# Nanobody design against a putative pterin-4-alpha-carbinolamine dehydratase from Chloroflexota

Target sequence: MTSSLSNMKCSACRRDSPHVSESEIADMKPSIPDWNLIDESSVPKLDKEFKFKDFETALIFTNAIGSLAEEQGHHPKITTEWGKVSVCWWTHKIRNLHKNDFIMAAKTDVLYTKLENS

Starting nanobody, numbered sequentially: EVQLVESGGGLVQAGGSLRLSCAASGSISDILELGWYRQAPGKQRVVVASILRSDLKYYSNSVKGRFTISRDNAKNTVYLQMNSLKPEDTAVYYCWLLDSGLNFYWGQGTQVTVSS

Every structure described here, and every gain, loss or tie in binding, was computed rather than measured.

## D30R/L32M

In the binder's CDR1, D30 had no steady partner and L32 rested against target E71. Introducing D30R/L32M gave tighter predicted binding, and this candidate became the baseline. R30 formed a salt bridge with target E71, while M32 spanned target S67, L68 and E71. Charge pairing and broader packing may both have helped.

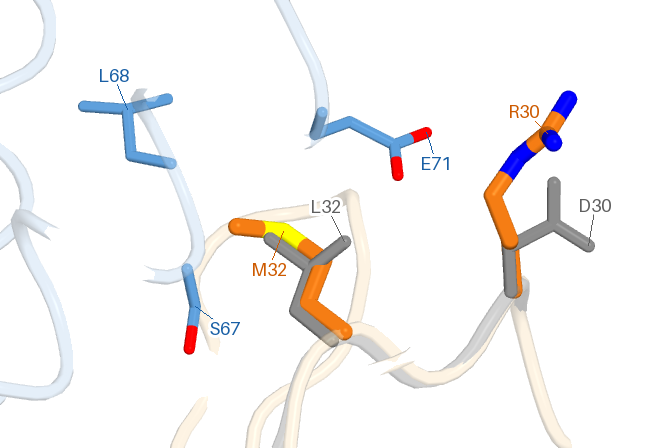
D30R/L32M beside target S67, L68 and E71, with old side chains gray, new ones orange and target residues blue. Throughout, dashed lines are the polar contacts of just the one model drawn; only those that persist from model to model count as bonds in the text.

## M32A/Y58H

M32 covered target S67, L68 and E71, and Y58 in CDR2 grazed target L59 and N63. Carrying M32A/Y58H, the binder was predicted to bind far worse than the baseline. No reliable pose emerged, perhaps because alanine was too short to reach the target helix.

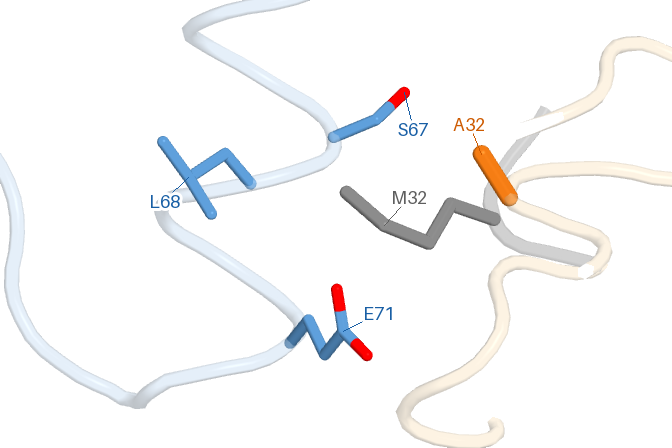
M32A beside target S67, L68 and E71.

## R53L/Y58T

Both CDR2 residues made only glancing contact, R53 with target E71 and Y58 with target L59 and N63. Once R53L/Y58T was made, the modelled interaction was roughly preserved, and the baseline stayed. Neither new residue held a steady contact, and binder L52 lost its packing against target S67, suggesting that these contacts contributed little.

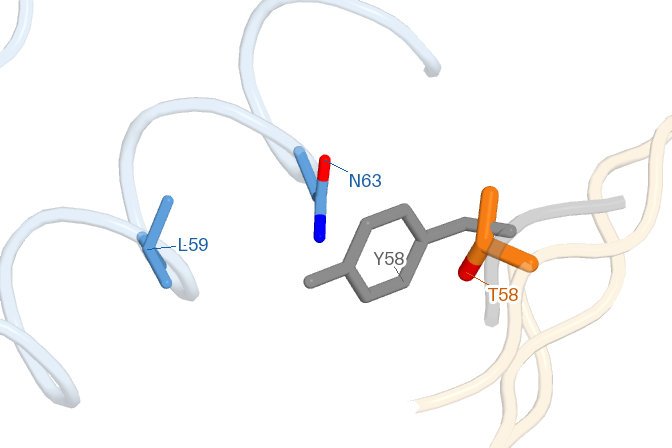
Y58T beside target L59 and N63.

## R53Q/L98S

R53 brushed target E71, while L98 in CDR3 sat against target A64 and L111. Following R53Q/L98S, the predicted complex was far less stable, with no dependable geometry. Since R53 had tolerated replacement, the likelier cause was a small, polar serine facing a nonpolar patch.

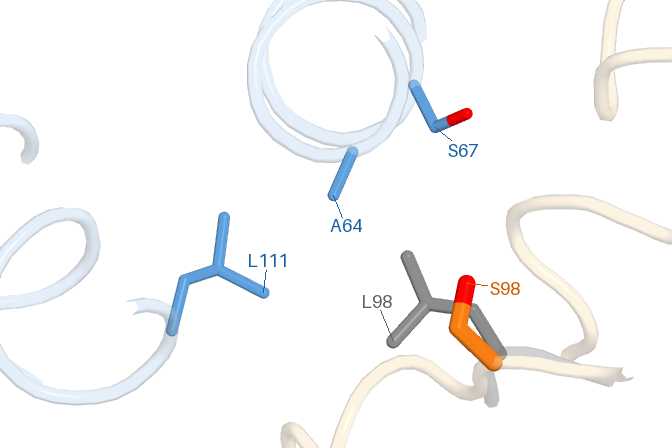
L98S overlaid on the earlier design's pose, with target A64, S67 and L111.

## E33Q/L102G

E33 in CDR1 touched target N63 and hydrogen-bonded to target S67. L102 in CDR3 lay against target K107, V110 and L111. Modelling indicated that E33Q/L102G would severely compromise binding, and the binder could not be placed with confidence. Glycine removed a hydrophobic side chain and probably loosened the loop, though losing E33's charge may also have mattered.

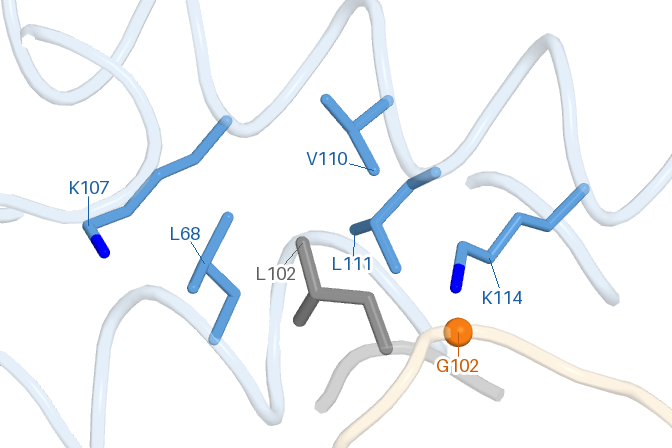
L102G beside target L68, K107, V110, L111 and K114.

## Y58D/L102H

Y58 skimmed target L59 and N63, and L102 engaged target K107, V110 and L111. Introducing Y58D/L102H gave much looser predicted binding and no trustworthy pose. Histidine's polar ring may have been a poor match for the aliphatic surface that leucine had covered.

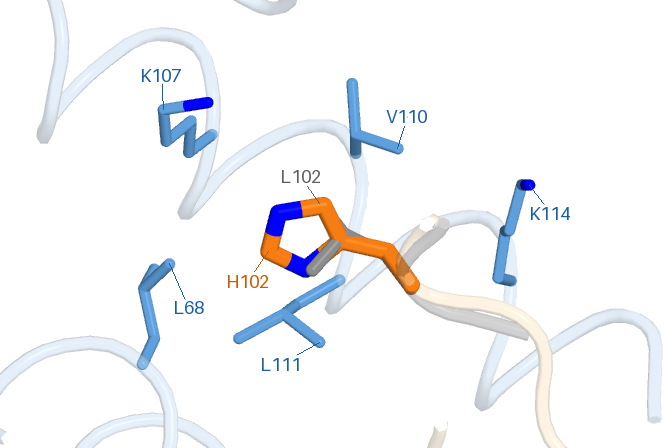
L102H overlaid on the earlier design's pose, with target L68, K107, V110, L111 and K114.

## L98F/F104W

In CDR3, L98 and F104 shared target A64 and L111, with F104 also reaching target K114 and L115. Carrying L98F/F104W, the binder was expected to bind far worse than the baseline. Its placement was uncertain. Both residues remained hydrophobic, so enlarging them together may have crowded their shared patch.

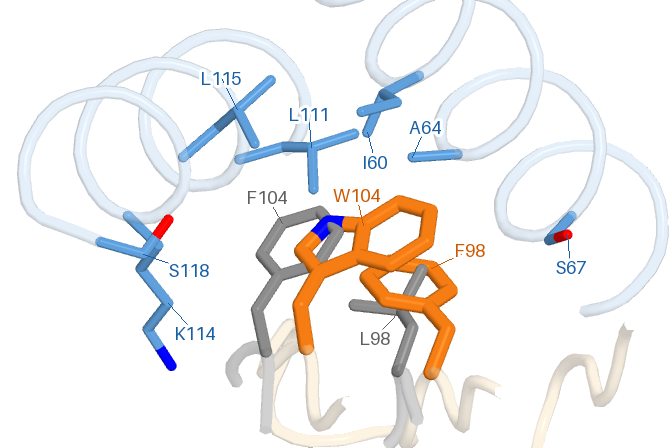
L98F/F104W beside target I60, A64, S67, L111, K114, L115 and S118.

## L98V/F104Q

This candidate changed the same pair over target A64, L111, K114 and L115. Once L98V/F104Q was made, the computed interaction was badly undermined, leaving no convincing pose. Valine's shorter reach and glutamine's polar amide probably covered the nonpolar surface poorly.

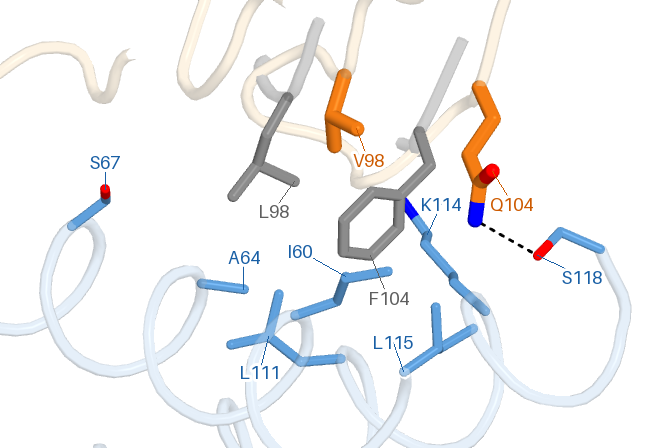
L98V/F104Q beside target I60, A64, S67, L111, K114, L115 and S118.

## Y58Q/L102D

Y58 lightly met target L59 and N63, while L102 leaned on target K107, V110 and L111. Following Y58Q/L102D, the modelled complex was far less stable and its arrangement unresolved. Despite the nearby target lysine, the site around L102 appeared to need hydrocarbon packing more than an opposite charge, although that substitution was not tested alone.

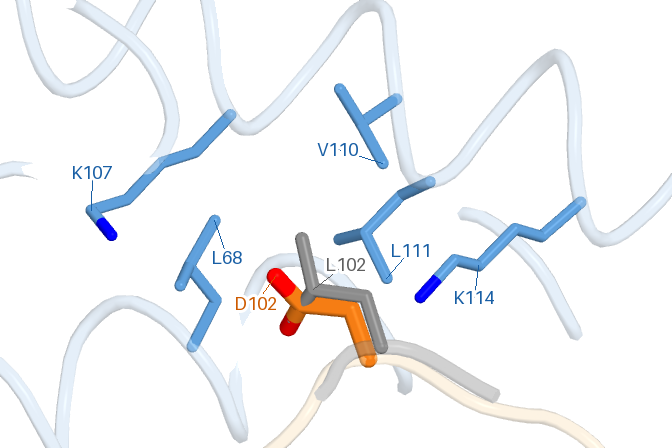
L102D beside target L68, K107, V110, L111 and K114.

## L34M/Y58W

L34 in CDR1 had no lasting target contact, and Y58 only just reached target L59 and N63. The prediction was that L34M/Y58W would improve binding, so both substitutions entered the baseline. W58 settled against target L59, plausibly because its larger ring bridged a gap. M34 still lacked a steady contact, but an indirect contribution remained possible.

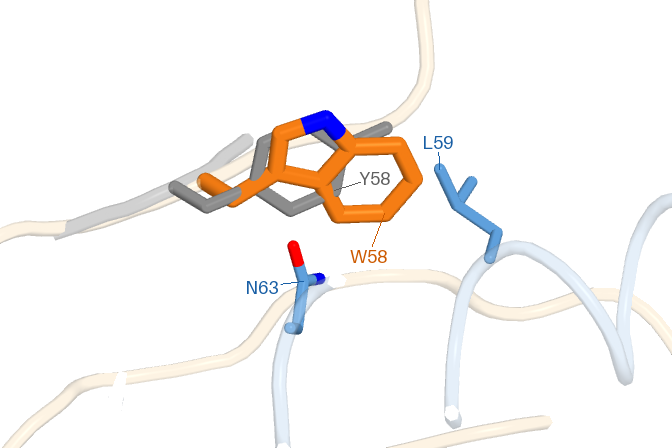
Y58W beside target L59 and N63.

## L52G/S100D

L52 in CDR2 rested on target S67, while S100 in CDR3 had no consistent partner. Introducing L52G/S100D gave tighter predicted binding and a new baseline. G52 merely grazed target S67 and D100 held no steady contact, but binder W58 gained packing against target N63. Removing the leucine may have given the tryptophan room to settle.

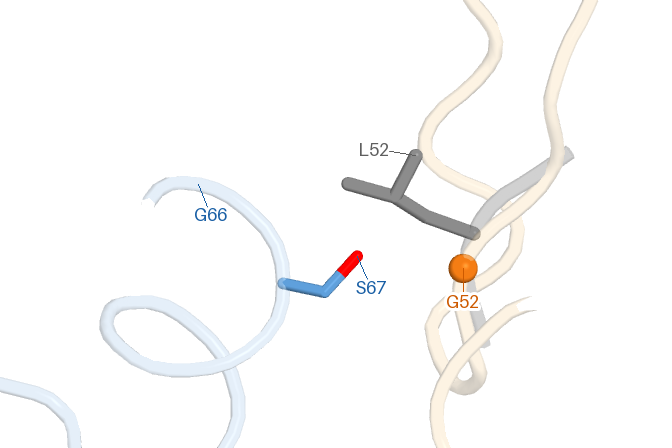
L52G beside target G66 and S67.

## L98F/F104I

L98 and F104 still met at target A64 and L111, with F104 extending to target K114 and L115. Carrying L98F/F104I, the binder was predicted to bind far worse than the baseline. No credible pose resulted. Moving the aromatic ring between these positions kept the pair hydrophobic, suggesting that shape mattered too.

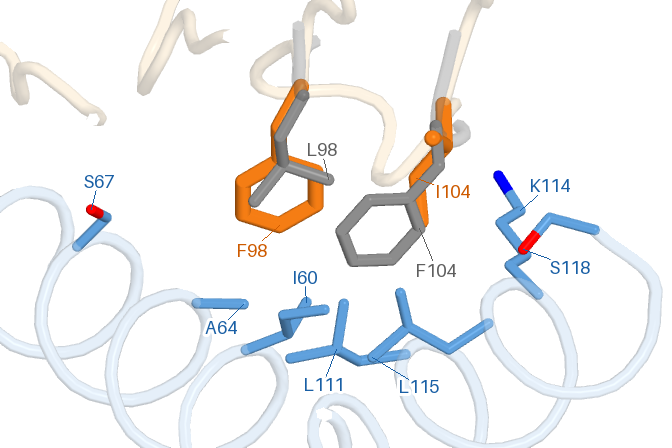
L98F/F104I beside target I60, A64, S67, L111, K114, L115 and S118.

## W58F/F104L

W58 covered target L59 and N63, and F104 covered target A64, L111, K114 and L115. Once W58F/F104L was made, the modelled interaction was greatly weakened and the pose became unreliable. Both side chains shrank, so packing could have suffered at either site.

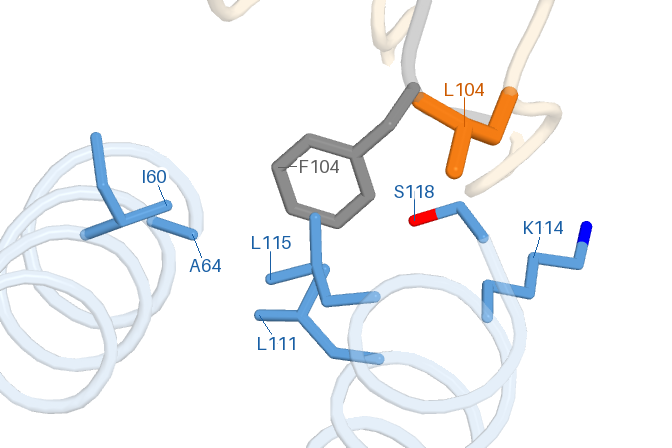
F104L beside target I60, A64, L111, K114, L115 and S118.

## L102K/N103W

L102 contacted target V110 and L111, while its neighbor N103 hydrogen-bonded to target K114. Following L102K/N103W, the predicted complex was far less stable, without a well-defined arrangement. Lysine brought positive charge toward target K107 and K114, and tryptophan removed a hydrogen-bond acceptor. Either could have caused the loss.

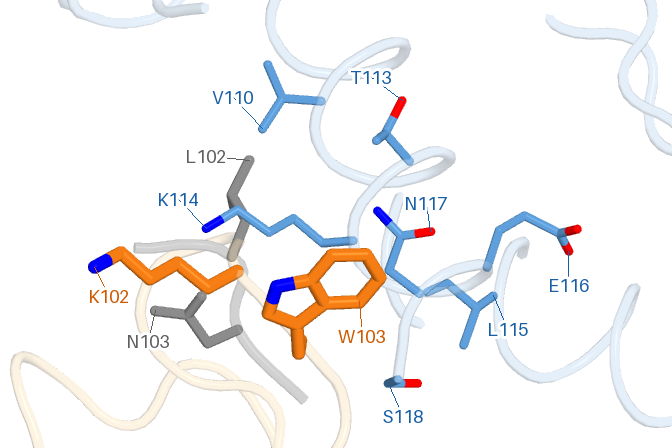
L102K/N103W overlaid on the earlier design's pose, with target V110, T113, K114, L115, E116, N117 and S118.

## M32L/G101D

By now M32 lay against target S67 and L68, and G101 in CDR3 brushed target K114. Modelling suggested that M32L/G101D would improve binding, and this candidate became the baseline. The restored L32 reached target E71 as well, and binder S54 gained packing against target E70, although F104 lost target A64. D101 still only brushed target K114. Longer-range attraction to that lysine was plausible, but could not be separated from the repacking.

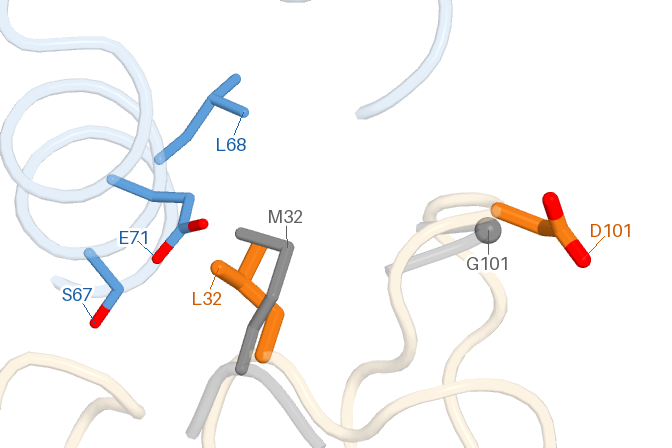
M32L/G101D, shown with target S67, L68 and E71.

## E33M/W58L

E33 both touched and hydrogen-bonded to target S67, while W58 lay over target L59 and N63. Introducing E33M/W58L gave much looser predicted binding, with no secure placement. Methionine probably could not replace the hydrogen bond, and leucine offered less surface than tryptophan.

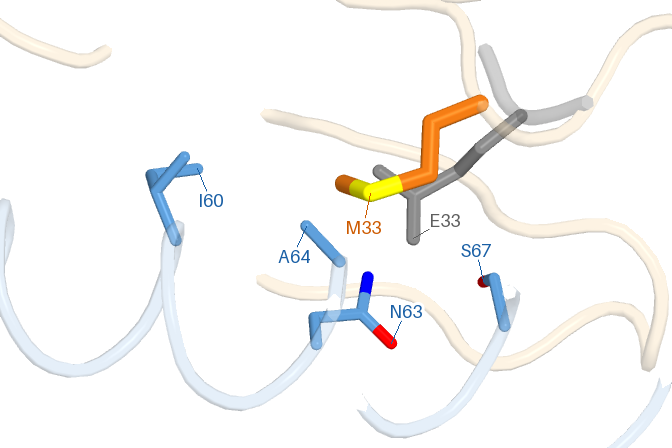
E33M beside target I60, N63, A64 and S67.

## W58L/D100A

W58 engaged target L59 and N63, whereas D100 had no regular partner. Carrying W58L/D100A, the binder was expected to bind far worse than the baseline. L58 contacted target L59 and I60, A100 and R30 gained packing against target E71, and L32 gained a backbone hydrogen bond to target S67. E33's packing moved from target S67 to N63. Meanwhile, binder framework residues R45 and V47 lost their hydrogen bonds to target T57 and E56, respectively. The binder seemed to have shifted into a poorer fit despite its new contacts.

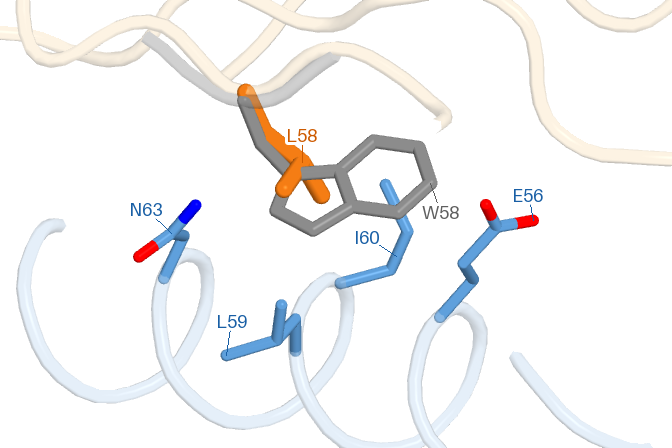
W58L with the old binder overlaid on the new pose, beside target E56, L59, I60 and N63.

## E33M/F104L

E33 hydrogen-bonded to target S67, and F104 sat against target L111, K114 and L115. Once E33M/F104L was made, the computed interaction was severely undermined, and the baseline stayed. The pose was indeterminate. Losing the hydrogen bond, the aromatic packing or both could have been responsible.

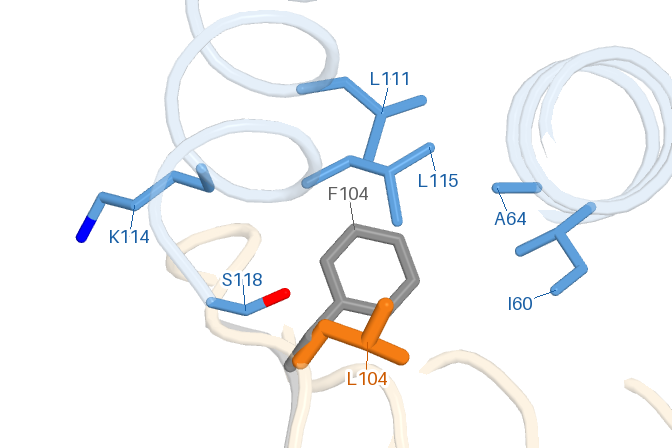
F104L overlaid on the earlier design's pose, with target I60, A64, L111, K114, L115 and S118.

## D30R/L34M/L52G/Y58W/S100D/G101D

The best design was the M32L/G101D candidate, which differed from the start by these six substitutions. It was predicted to bind far better than the starting nanobody, with moderate confidence in its modelled interface.

Final sequence: EVQLVESGGGLVQAGGSLRLSCAASGSISRILEMGWYRQAPGKQRVVVASIGRSDLKWYSNSVKGRFTISRDNAKNTVYLQMNSLKPEDTAVYYCWLLDDDLNFYWGQGTQVTVSS

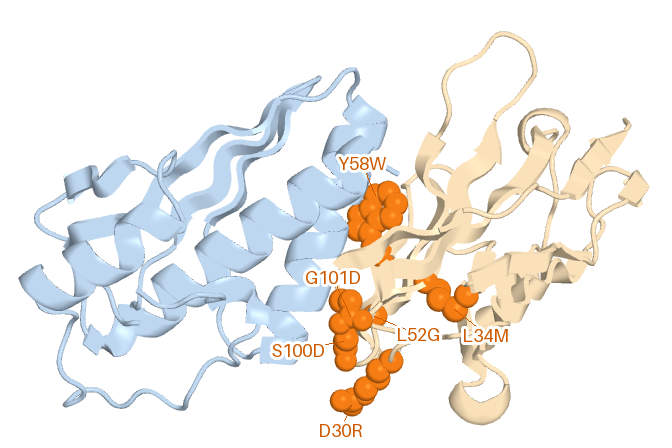
The whole final complex, with the target pale blue, the binder pale orange and side chains that differ from the start as orange spheres.

## What the predictions favored

The predictions favored a closely fitted hydrophobic CDR3 around target L111: leucines at binder positions 98 and 102 and phenylalanine at 104. Beside them, N103 hydrogen-bonded to target K114, and framework W106 covered target I60, L115 and S118.

Along the target helix from E56 to E71, they favored a large aromatic at binder position 58, leucine at 32 and a hydrogen-bonding glutamate at 33, with the framework hydrogen bonds from R45 and V47 intact. Target E71 suited a nearby arginine, though its final salt bridge came from binder R53 rather than R30. Binder M34, G52, D100 and D101 accompanied predicted gains but made little direct contact, and none was tested alone.

The predictions argued against resizing the hydrophobic CDR3 residues or making them polar or charged. Every candidate that altered binder L98, L102, F104 or E33, or shrank W58, lost heavily in predicted binding, although each carried a second substitution that may have shared the cost.